# Side-chain substitutions in a nanobody against an antibiotic biosynthesis monooxygenase

A helical tryptophan, grouped with several phenylalanines, marks the site on the antibiotic biosynthesis monooxygenase of a Nitrospinota bacterium against which this 118-residue nanobody was modelled. All structures and outcomes here were computed, and none was checked experimentally.

Target sequence: MYIVMNRFQVAEGREGEFEEIWRTRDSYLKEVDGFREFNLLRGEGGDFISHTIWESKSAFEGWVGSDAFHKAHSRASETPPDIFAGPAKVSMYDVLMTQTK

Starting nanobody: EVQLQASGGGLVQPGGSLRLSCAASGIDLDDYLVSWYRQAPGKQREVVATISLGGRPYYQDSVEGRFTISRDMAKNTVYLQMNSLKPEDTAVYFCNALDYSGFPPPYWGQGTQVTVSS

Backbone model:
Amino acid sequence: MYIVMNRFQVAEGREGEFEEIWRTRDSYLKEVDGFREFNLLRGEGGDFISHTIWESKSAFEGWVGSDAFHKAHSRASETPPDIFAGPAKVSMYDVLMTQTK
Amino acid sequence: EVQLQASGGGLVQPGGSLRLSCAASGIDLDDYLVSWYRQAPGKQREVVATISLGGRPYYQDSVEGRFTISRDMAKNTVYLQMNSLKPEDTAVYFCNALDYSGFPPPYWGQGTQVTVSS
């Protein structure tokens, strides 16, 4: 399993607007082979993480090169640039251990 | 303020070459997936090439072998080298800095016109 996280720094007072963009956007992830789970995480102080779980690194890379990925990014939802307090950061991890109830 | 500037378009003959540039300020393009898109008259915008965080390129089938996407980290710039140009490559070309989540990013550049005609 492979996890990809994008960490966003959302400007003070713009958190609800950021959340609404996620809620109303077209998501193509449900159609992607090897996609497992998406979570939008809210932290304190404008900290947000989009958290995705993939069957493998290859499945994630297959999505990045896919038509579905580019459709998700190519529709100009004209996100106001000032919604962000800074640039996003990406982190990628192999899952070494999983425990479920 | 984040700005993306696409440039390098022009008029060329079939078989010719152009190099497009996407220069950024306000963000480090090395932290983003950068894509070139094109839109021909009366058609939907389509992805042409993408370069990922690790420098791995992806190409649309119709341009693979002819186009090369690359990155100059010192200049915070991504390039699209277009060789063996064909009339069907005629379009307005756009660059965009993408995150890996599918969030529609606000960093669209202005387009640059590429015209390939005999």
């Amino acid at each position: 399993m492979y996890i990809v996280m994008n960490r966003f720094q959302v400007a003070e007072g713009r958190e609800g607007e950021f959340e609404e963009i996620w809620r109303t956007r077209d998501s193509y992830l449900k159609e992607v082979d090897g996609f497992r789970e998406f979570n939008l995480l809210r932290g304190e102080g404008g900290d947000f993480i989009s958290h995705t779980i993939w069957e493998s690194k290859s499945a994630f890379e297959g999505w990045v090169g896919s038509d579905a990925f580019h459709k998700a990014h190519s529709r100009a939802s004209e996100t106001p640039p000032d919604i962000f307090a800074g640039p996003a950061k990406v982190s990628m991890y192999d899952v070494l251990m999983t425990q479920t109830k | 303020e984040v700005q993306l500037q696409a440039s390098g378009g022009g008029l060329v003959q079939p078989g010719g070459s152009l190099r497009l540039s996407c220069a950024a300020s306000g963000i480090d393009l090395d932290d983003y997936l950068v894509s070139w898109y094109r839109q021909a008259p009366g058609k939907q915008r389509e992805v042409v090439a993408t370069i990922s965080l690790g420098g791995r390129p992806y190409y649309q089938d119709s341009v693979e072998g002819r186009f090369t996407i690359s990155r100059d980290m010192a200049k915070n710039t991504v390039y699209l080298q277009m060789n063996s140009l064909k009339p069907e490559d005629t379009a307005v070309y756009f660059c965009n800095a993408l995150d890996y989540s599918g969030f529609p990013p606000p960093y669209w550049g202005q387009g640059t016109q590429v015209t390939v005609s005999s």

Numbering runs sequentially along each chain, without an antibody scheme, and residues are the nanobody's unless assigned to the target. Each round modified the reference, the best design up to that point.

## Round 1: R56G, Y58F, L98Y

Following R56G, Y58F and L98Y, predicted binding was impaired. R56 had formed a salt bridge with target E61, Y58 had lain against target V64 and G65, and L98 against target F69 and H73. The variant could not be placed reliably, so lost charge pairing and crowding remained only possible causes.

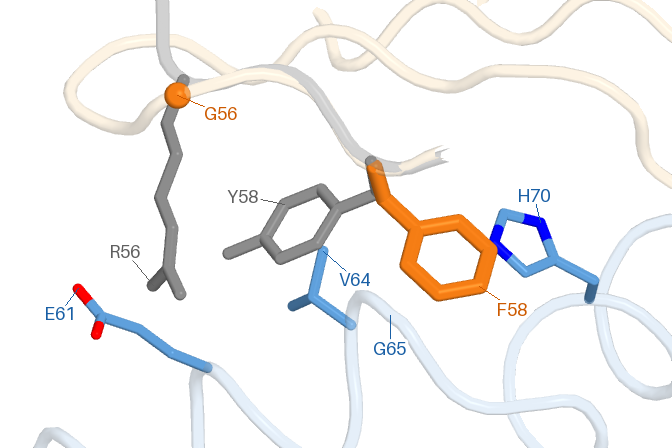
Y58F and R56G overlaid on the earlier pose, with old side chains gray, new ones orange, and target E61, V64 and G65 blue. Dashes in these pictures mark polar contacts in a single prediction; the text counts only contacts that most of the models share.

## Round 2: D31N, F103A, P106L

The D31N, F103A, P106L variant was predicted to bind less strongly than the reference. F103 had nestled among target F8, F18, I21, W22, T79 and F84, with P106 sharing the last two, while D31 was peripheral. No dependable pose emerged, but alanine probably left this largely hydrophobic pocket underfilled.

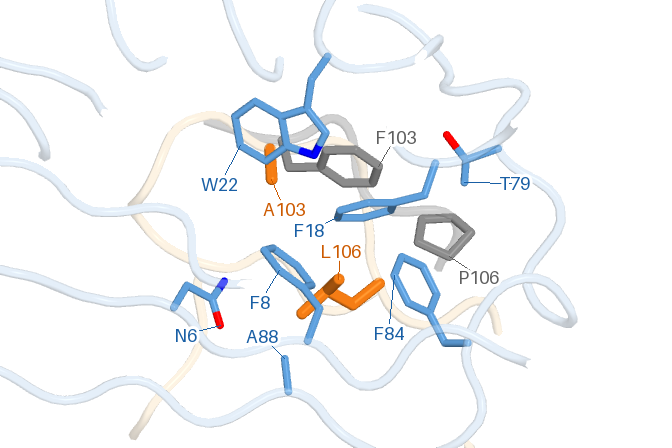
F103A and P106L with target F8, F18, W22 and F84.

## Round 3: Y32H, S35T, L53F, Y100A

For Y32H, S35T, L53F and Y100A, computed binding was down. Y32 had hydrogen-bonded to the target A88 backbone, and Y100 had covered target F60, V64, V90 and M92; the other two made only glancing contact. Losing the Y100 ring plausibly uncovered this nonpolar patch, although the pose was uncertain.

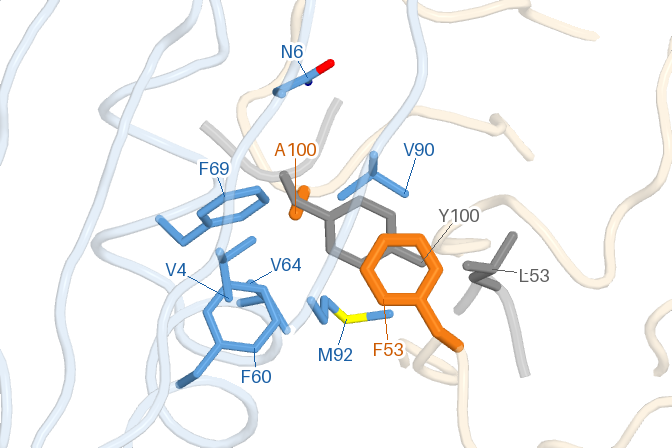
Y100A and L53F with target F60, V64, V90 and M92.

## Round 4: L53I, Y100Q, G102F

With L53I, Y100Q and G102F, predicted affinity fell. Glutamine replaced an aromatic ring with a polar amide, and phenylalanine added bulk where the G102 backbone had bonded to target H73. Either could have hurt, but the complex was too uncertain to tell.

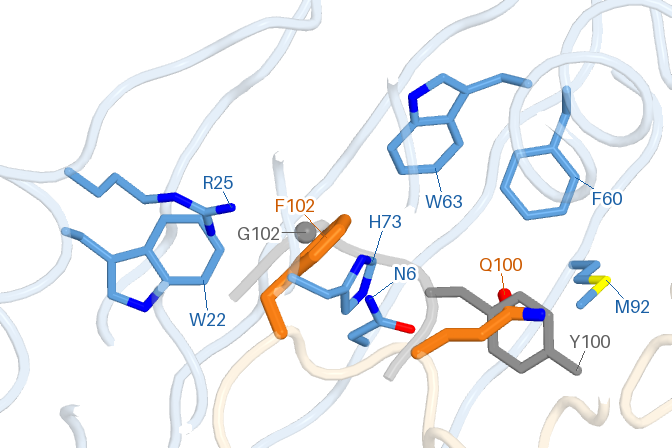
Y100Q and G102F with target W22, F60, W63 and H73.

## Round 5: L33M, S35L, T50N, P106Y

Owing to L33M, S35L, T50N and P106Y, the modelled interaction was undermined. L33 had contacted target V64 and F69, T50 had hydrogen-bonded to target H70 with S35 nearby, and P106 had met target T79 and F84. Every replacement was larger, suggesting crowding, though no reliable pose confirmed it.

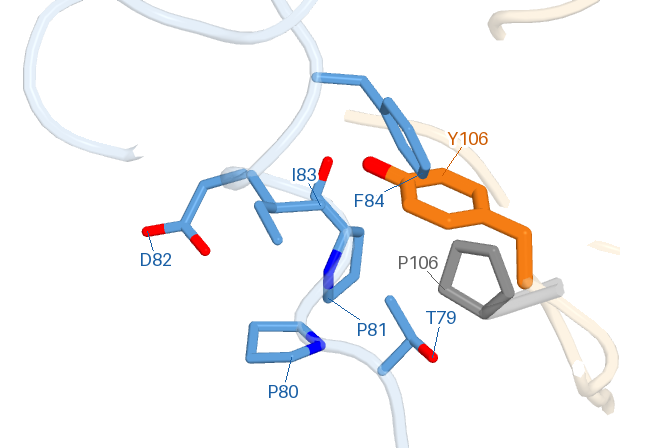
P106Y overlaid on the earlier pose, with target T79, P81 and F84.

## Round 6: Y58T, L98W, D99W, Y100V

After Y58T, L98W, D99W and Y100V, the complex showed poorer predicted binding and no trustworthy arrangement. Both tyrosines bordering target V64 became shorter residues, while two tryptophans replaced side chains beside target F8, F69 and H73. Bulk may have been moved to where there was little room.

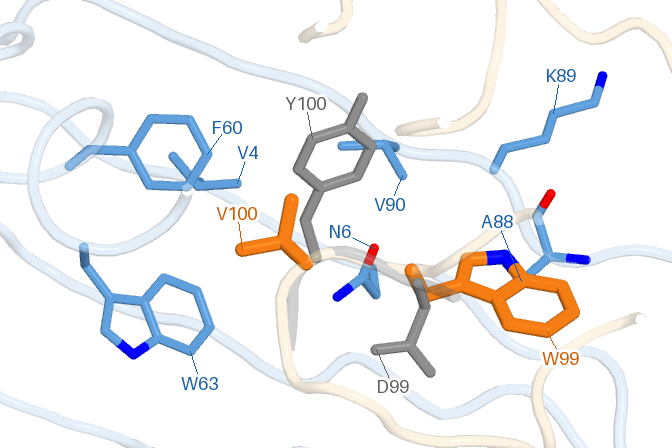
Y100V and D99W with target N6, F60, W63 and V90.

## Round 7: P104I

The P104I variant was predicted to bind far more strongly than the starting design and became the reference. Proline had touched target S77 and made a backbone hydrogen bond to target T79. Isoleucine instead reached target F8, F84 and A88, probably extending the hydrophobic packing around F103. Elsewhere, D31 gained contacts with target K89 and V90, while V47 and T50 released target H70.

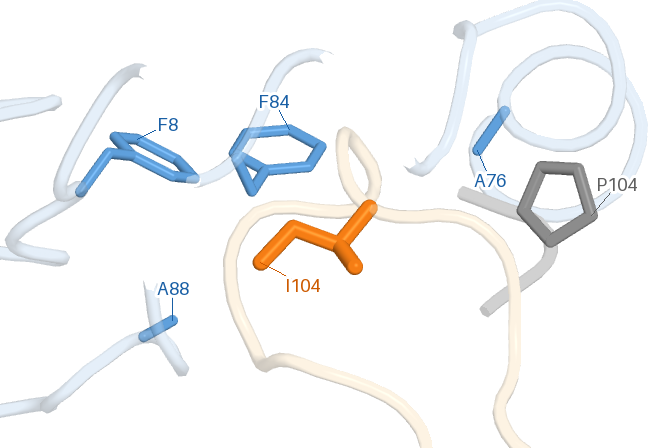
P104I with target F8, F84 and A88, the old binder overlaid on the new pose.

## Round 8: L53D, D99S, F103L

The prediction for L53D, D99S and F103L was weaker binding. Position 53 largely withdrew from target M92, a poor partner for a carboxylate, and position 99 lost its hydrogen bonds to target H73. L103 stayed in the pocket but no longer reached target I21 or F84, suggesting that leucine filled it less completely.

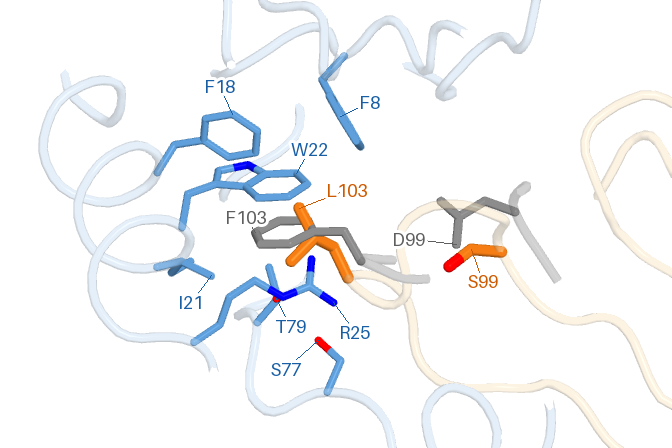
F103L and D99S with target F8, F18, I21 and W22.

## Round 9: D99E, Y100S, P105R

When D99E, Y100S and P105R were introduced, computed affinity fell sharply and the pose became indeterminate. D99 had bonded to target H73, Y100 had covered target F60, V64 and V90, and P105 had rested on target A76 and T79. Serine probably could not replace the ring, and the longer charged residues may have fitted poorly.

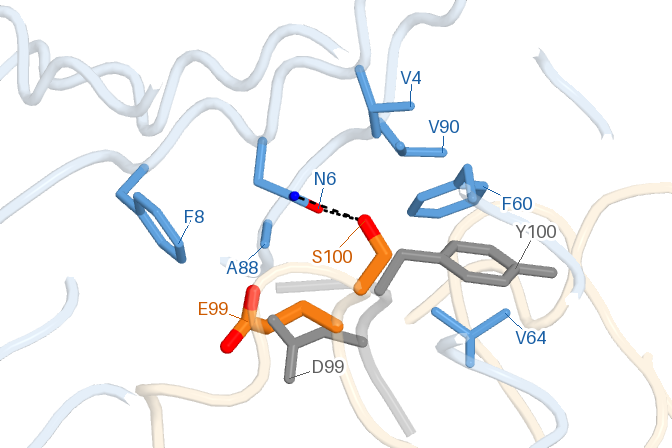
Y100S and D99E with target F8, F60, V64 and V90.

## Round 10: D31E, L33I, L98R

Together, D31E, L33I and L98R greatly undermined the modelled interaction. E31 lacked aspartate's salt bridge to target K89 and hydrogen bond to the target V90 backbone, suggesting that length mattered even with charge preserved. I33 lost target V64, and R98 abandoned leucine's packing against target F69 and H73.

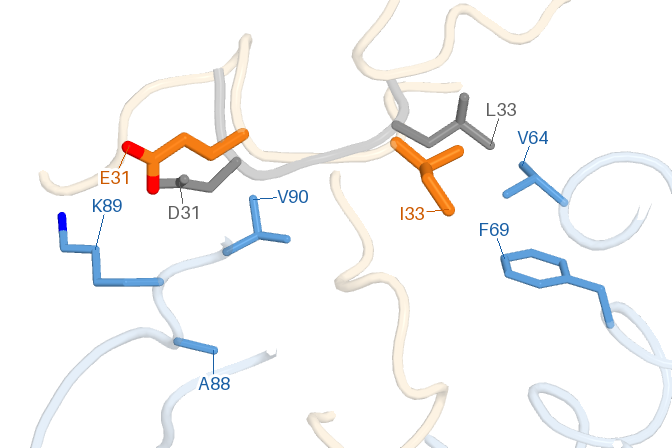
D31E and L33I with target V64, F69, K89 and V90.

## Round 11: L98R, F103P, P105G

Following L98R, F103P and P105G, predicted binding was severely impaired. The nanobody shifted, and this time R98 retained target F69 and H73. However, P103 missed target F8, F18 and F84, G105 kept only a backbone bond to target T79, and D99 lost its bonds to target H73. Reduced aromatic packing probably contributed.

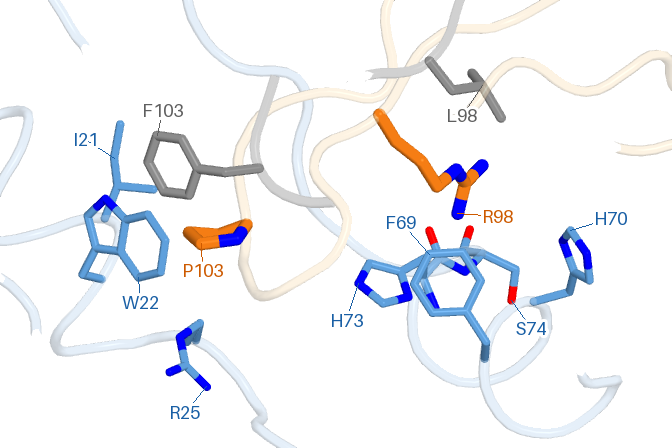
F103P and L98R with target I21, W22, F69 and H73.

## Round 12: P106S

The P106S variant was expected to bind far less strongly than the reference. Proline had leaned on target H73, whereas serine yielded no credible pose. This isolated substitution suggested that the ring's packing, its restraint of the CDR3 backbone, or both were important.

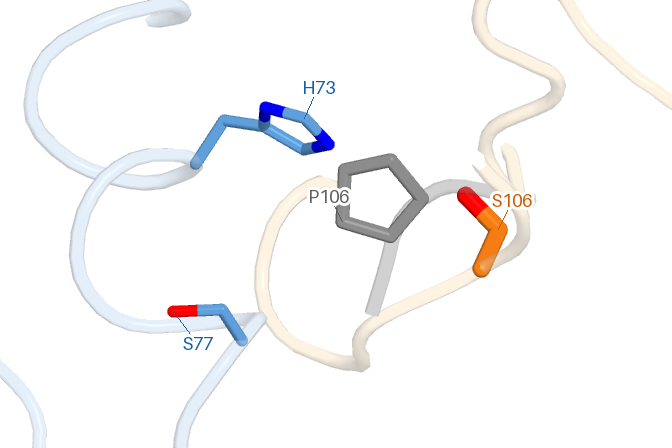
P106S with target H73 and S77.

## Round 13: I27R, Y100I, G102A

For I27R, Y100I and G102A, computed binding was sharply down. I27 had contacted target P87, Y100 had covered the target F60 patch, and G102 had skirted target W63 and H73. Added charge, a missing ring or an extra methyl group could each have interfered; the unresolved pose did not distinguish them.

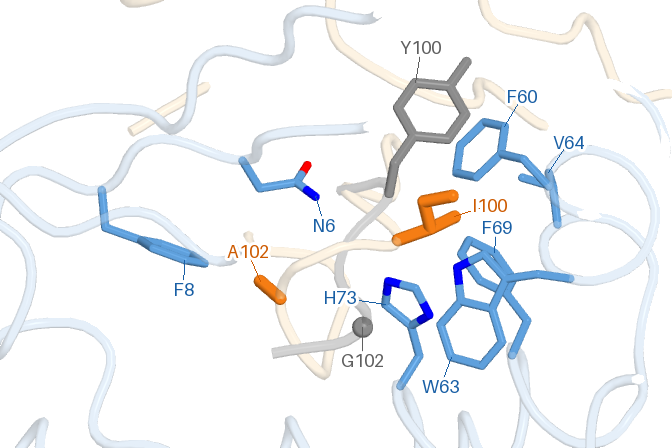
Y100I and G102A overlaid on the earlier pose, with target F60, W63 and H73.

## Round 14: G26D, Y100H, P105L

With G26D, Y100H and P105L, predicted affinity dropped steeply, leaving no reliable placement. G26 had only grazed target P87, while P105 had met target A76 and T79. Histidine, though aromatic, is smaller and more polar than tyrosine and may have suited target F60, V64 and V90 poorly.

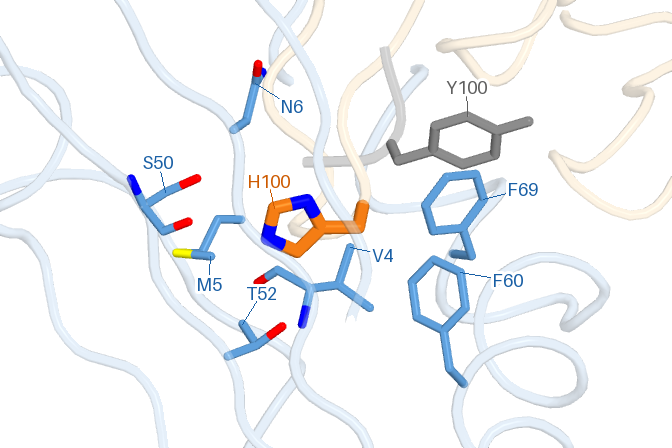
Y100H with target N6, F60 and F69.

## Round 15: Y32G, L53Y, G102N, I104L

Owing to Y32G, L53Y, G102N and I104L, the modelled interaction weakened. N102 formed hydrogen bonds with target R25, F69 and H73, and Y53 added target V90. However, G32 lost the bond to target A88, and L104 kept target F84 but not F8 or A88. The losses apparently outweighed the new contacts.

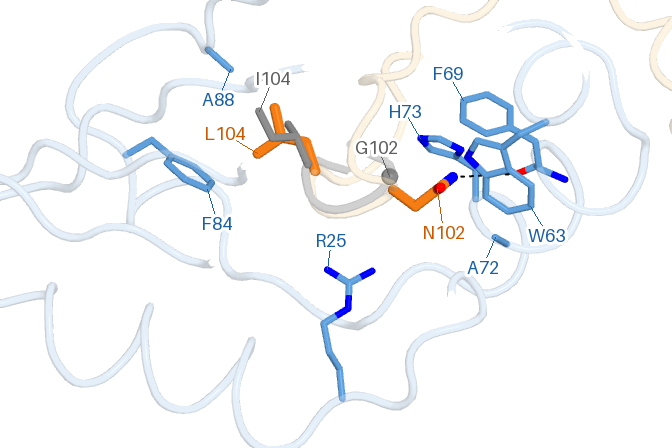
G102N and I104L with target R25, F69, H73 and F84.

## Round 16: L33V, L53R, R56L

Following L33V, L53R and R56L, predicted binding improved, and all three were carried forward. R53 stayed against target M92 and added a hydrogen bond to the target V90 backbone, a dual role suited to arginine's long stem and polar tip. That bond was a plausible but unisolated cause, since V33 kept target V64 and F69, and position 56 had no stable contact before or after.

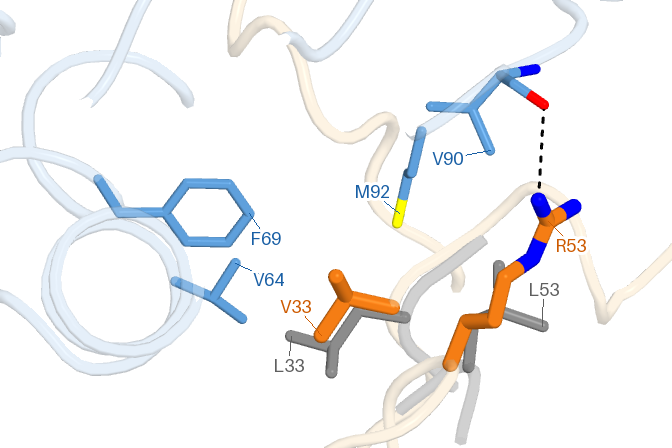
L33V and L53R with target V64, F69, V90 and M92.

## Round 17: P106S

On the updated reference, the P106S variant was predicted to bind less strongly. Serine lost proline's contact with target H73, and Y100 lost its backbone bond to target W63, although F103 gained target R25. These changes along the loop suggested that proline helped shape CDR3.

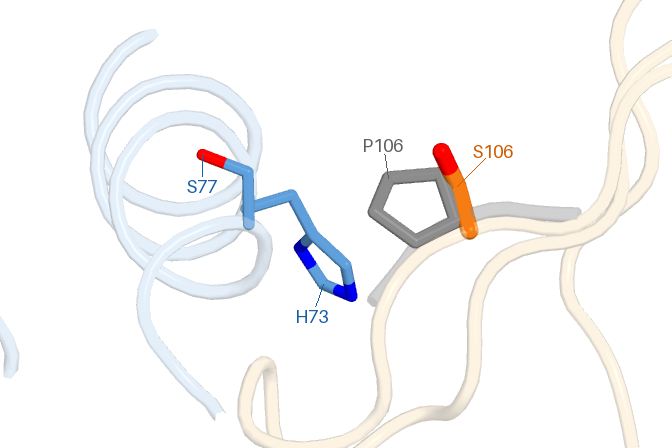
P106S with target H73 and S77.

## Round 18: V34M, S52I, I104M, P105T

For V34M, S52I, I104M and P105T, computed binding was up, and the variant became the reference. I52 lay against target E61 and V64, where serine had hardly reached. Flexible, nonpolar M104 retained target F8, F84 and A88 and added target P87. T105 traded proline's packing for a hydrogen bond to the target T79 backbone, while M34 made no lasting contact.

Y37 and V47 also engaged target H70, although V33 lost target V64 and P106 lost target H73. No single substitution could be credited.

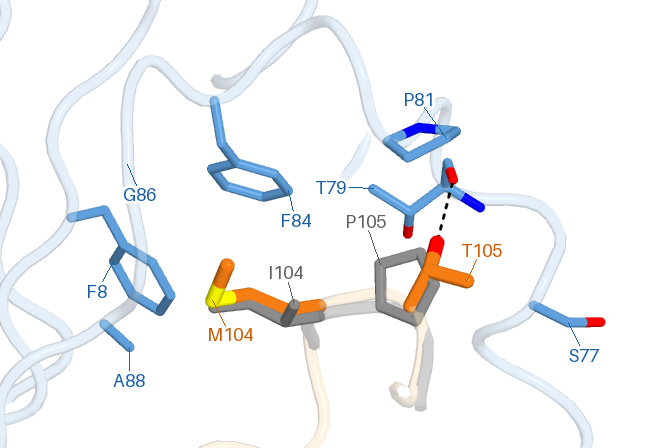
I104M and P105T with target F8, T79, F84 and A88.

## Round 19: Y58S, Y100P, Y107W

With Y58S, Y100P and Y107W, predicted affinity fell greatly. S58 lost tyrosine's hydrogen bond to the target E61 backbone, and P100 touched target N6 and F60 but not V64, V90 or M92. Position 107 had been marginal, so removal of the tyrosines at 58 and 100 was the likelier explanation.

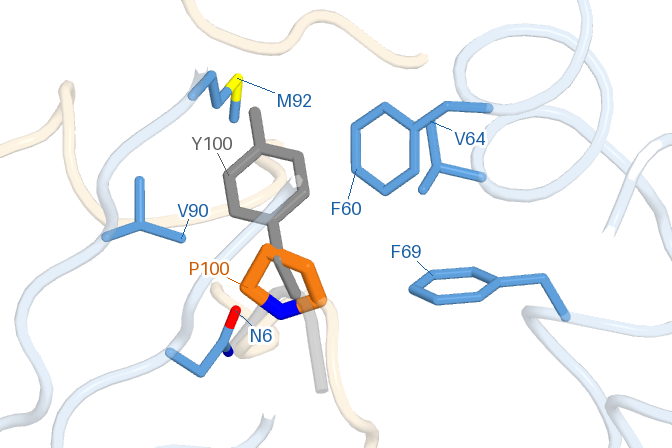
Y100P with target F60, V64, V90 and M92.

## Retained substitutions: L33V, V34M, S52I, L53R, R56L, P104M, P105T

The round 18 design was the best overall, with a confidently modelled interface and far better predicted binding than the start.

Final nanobody: EVQLQASGGGLVQPGGSLRLSCAASGIDLDDYVMSWYRQAPGKQREVVATIIRGGLPYYQDSVEGRFTISRDMAKNTVYLQMNSLKPEDTAVYFCNALDYSGFMTPYWGQGTQVTVSS

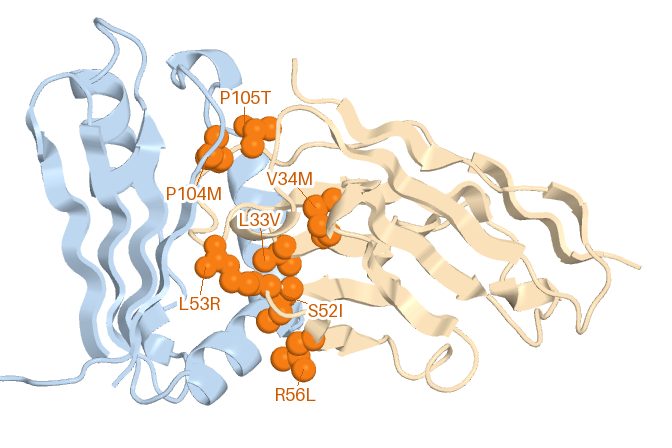
The final complex, with the target pale blue, the binder pale orange and side chains differing from the start as orange spheres.

The predictions favored a CDR3 that covered two hydrophobic regions: Y100 on target F60, V64, V90 and M92, and F103 in the pocket around target W22. Every replacement of either ring fared worse, though always alongside other substitutions. Single substitutions gave the clearest evidence, supporting proline at 106 and a nonpolar side chain at 104 that reached target F8, F84 and A88. Isoleucine and methionine reached all three, whereas leucine in its variant did not.

Around this core, the favored designs kept L98 against target F69 and H73, glycine at 102, and a short acidic D31 beside target K89. The best also placed I52 on target V64 and hydrogen-bonded to the target backbone through D31, Y32, R53, Y58 and T105. The predictions argued against serine at 106 and, less directly, against removing the rings at 100 and 103, enlarging 102, or adding bulk or charge at 98.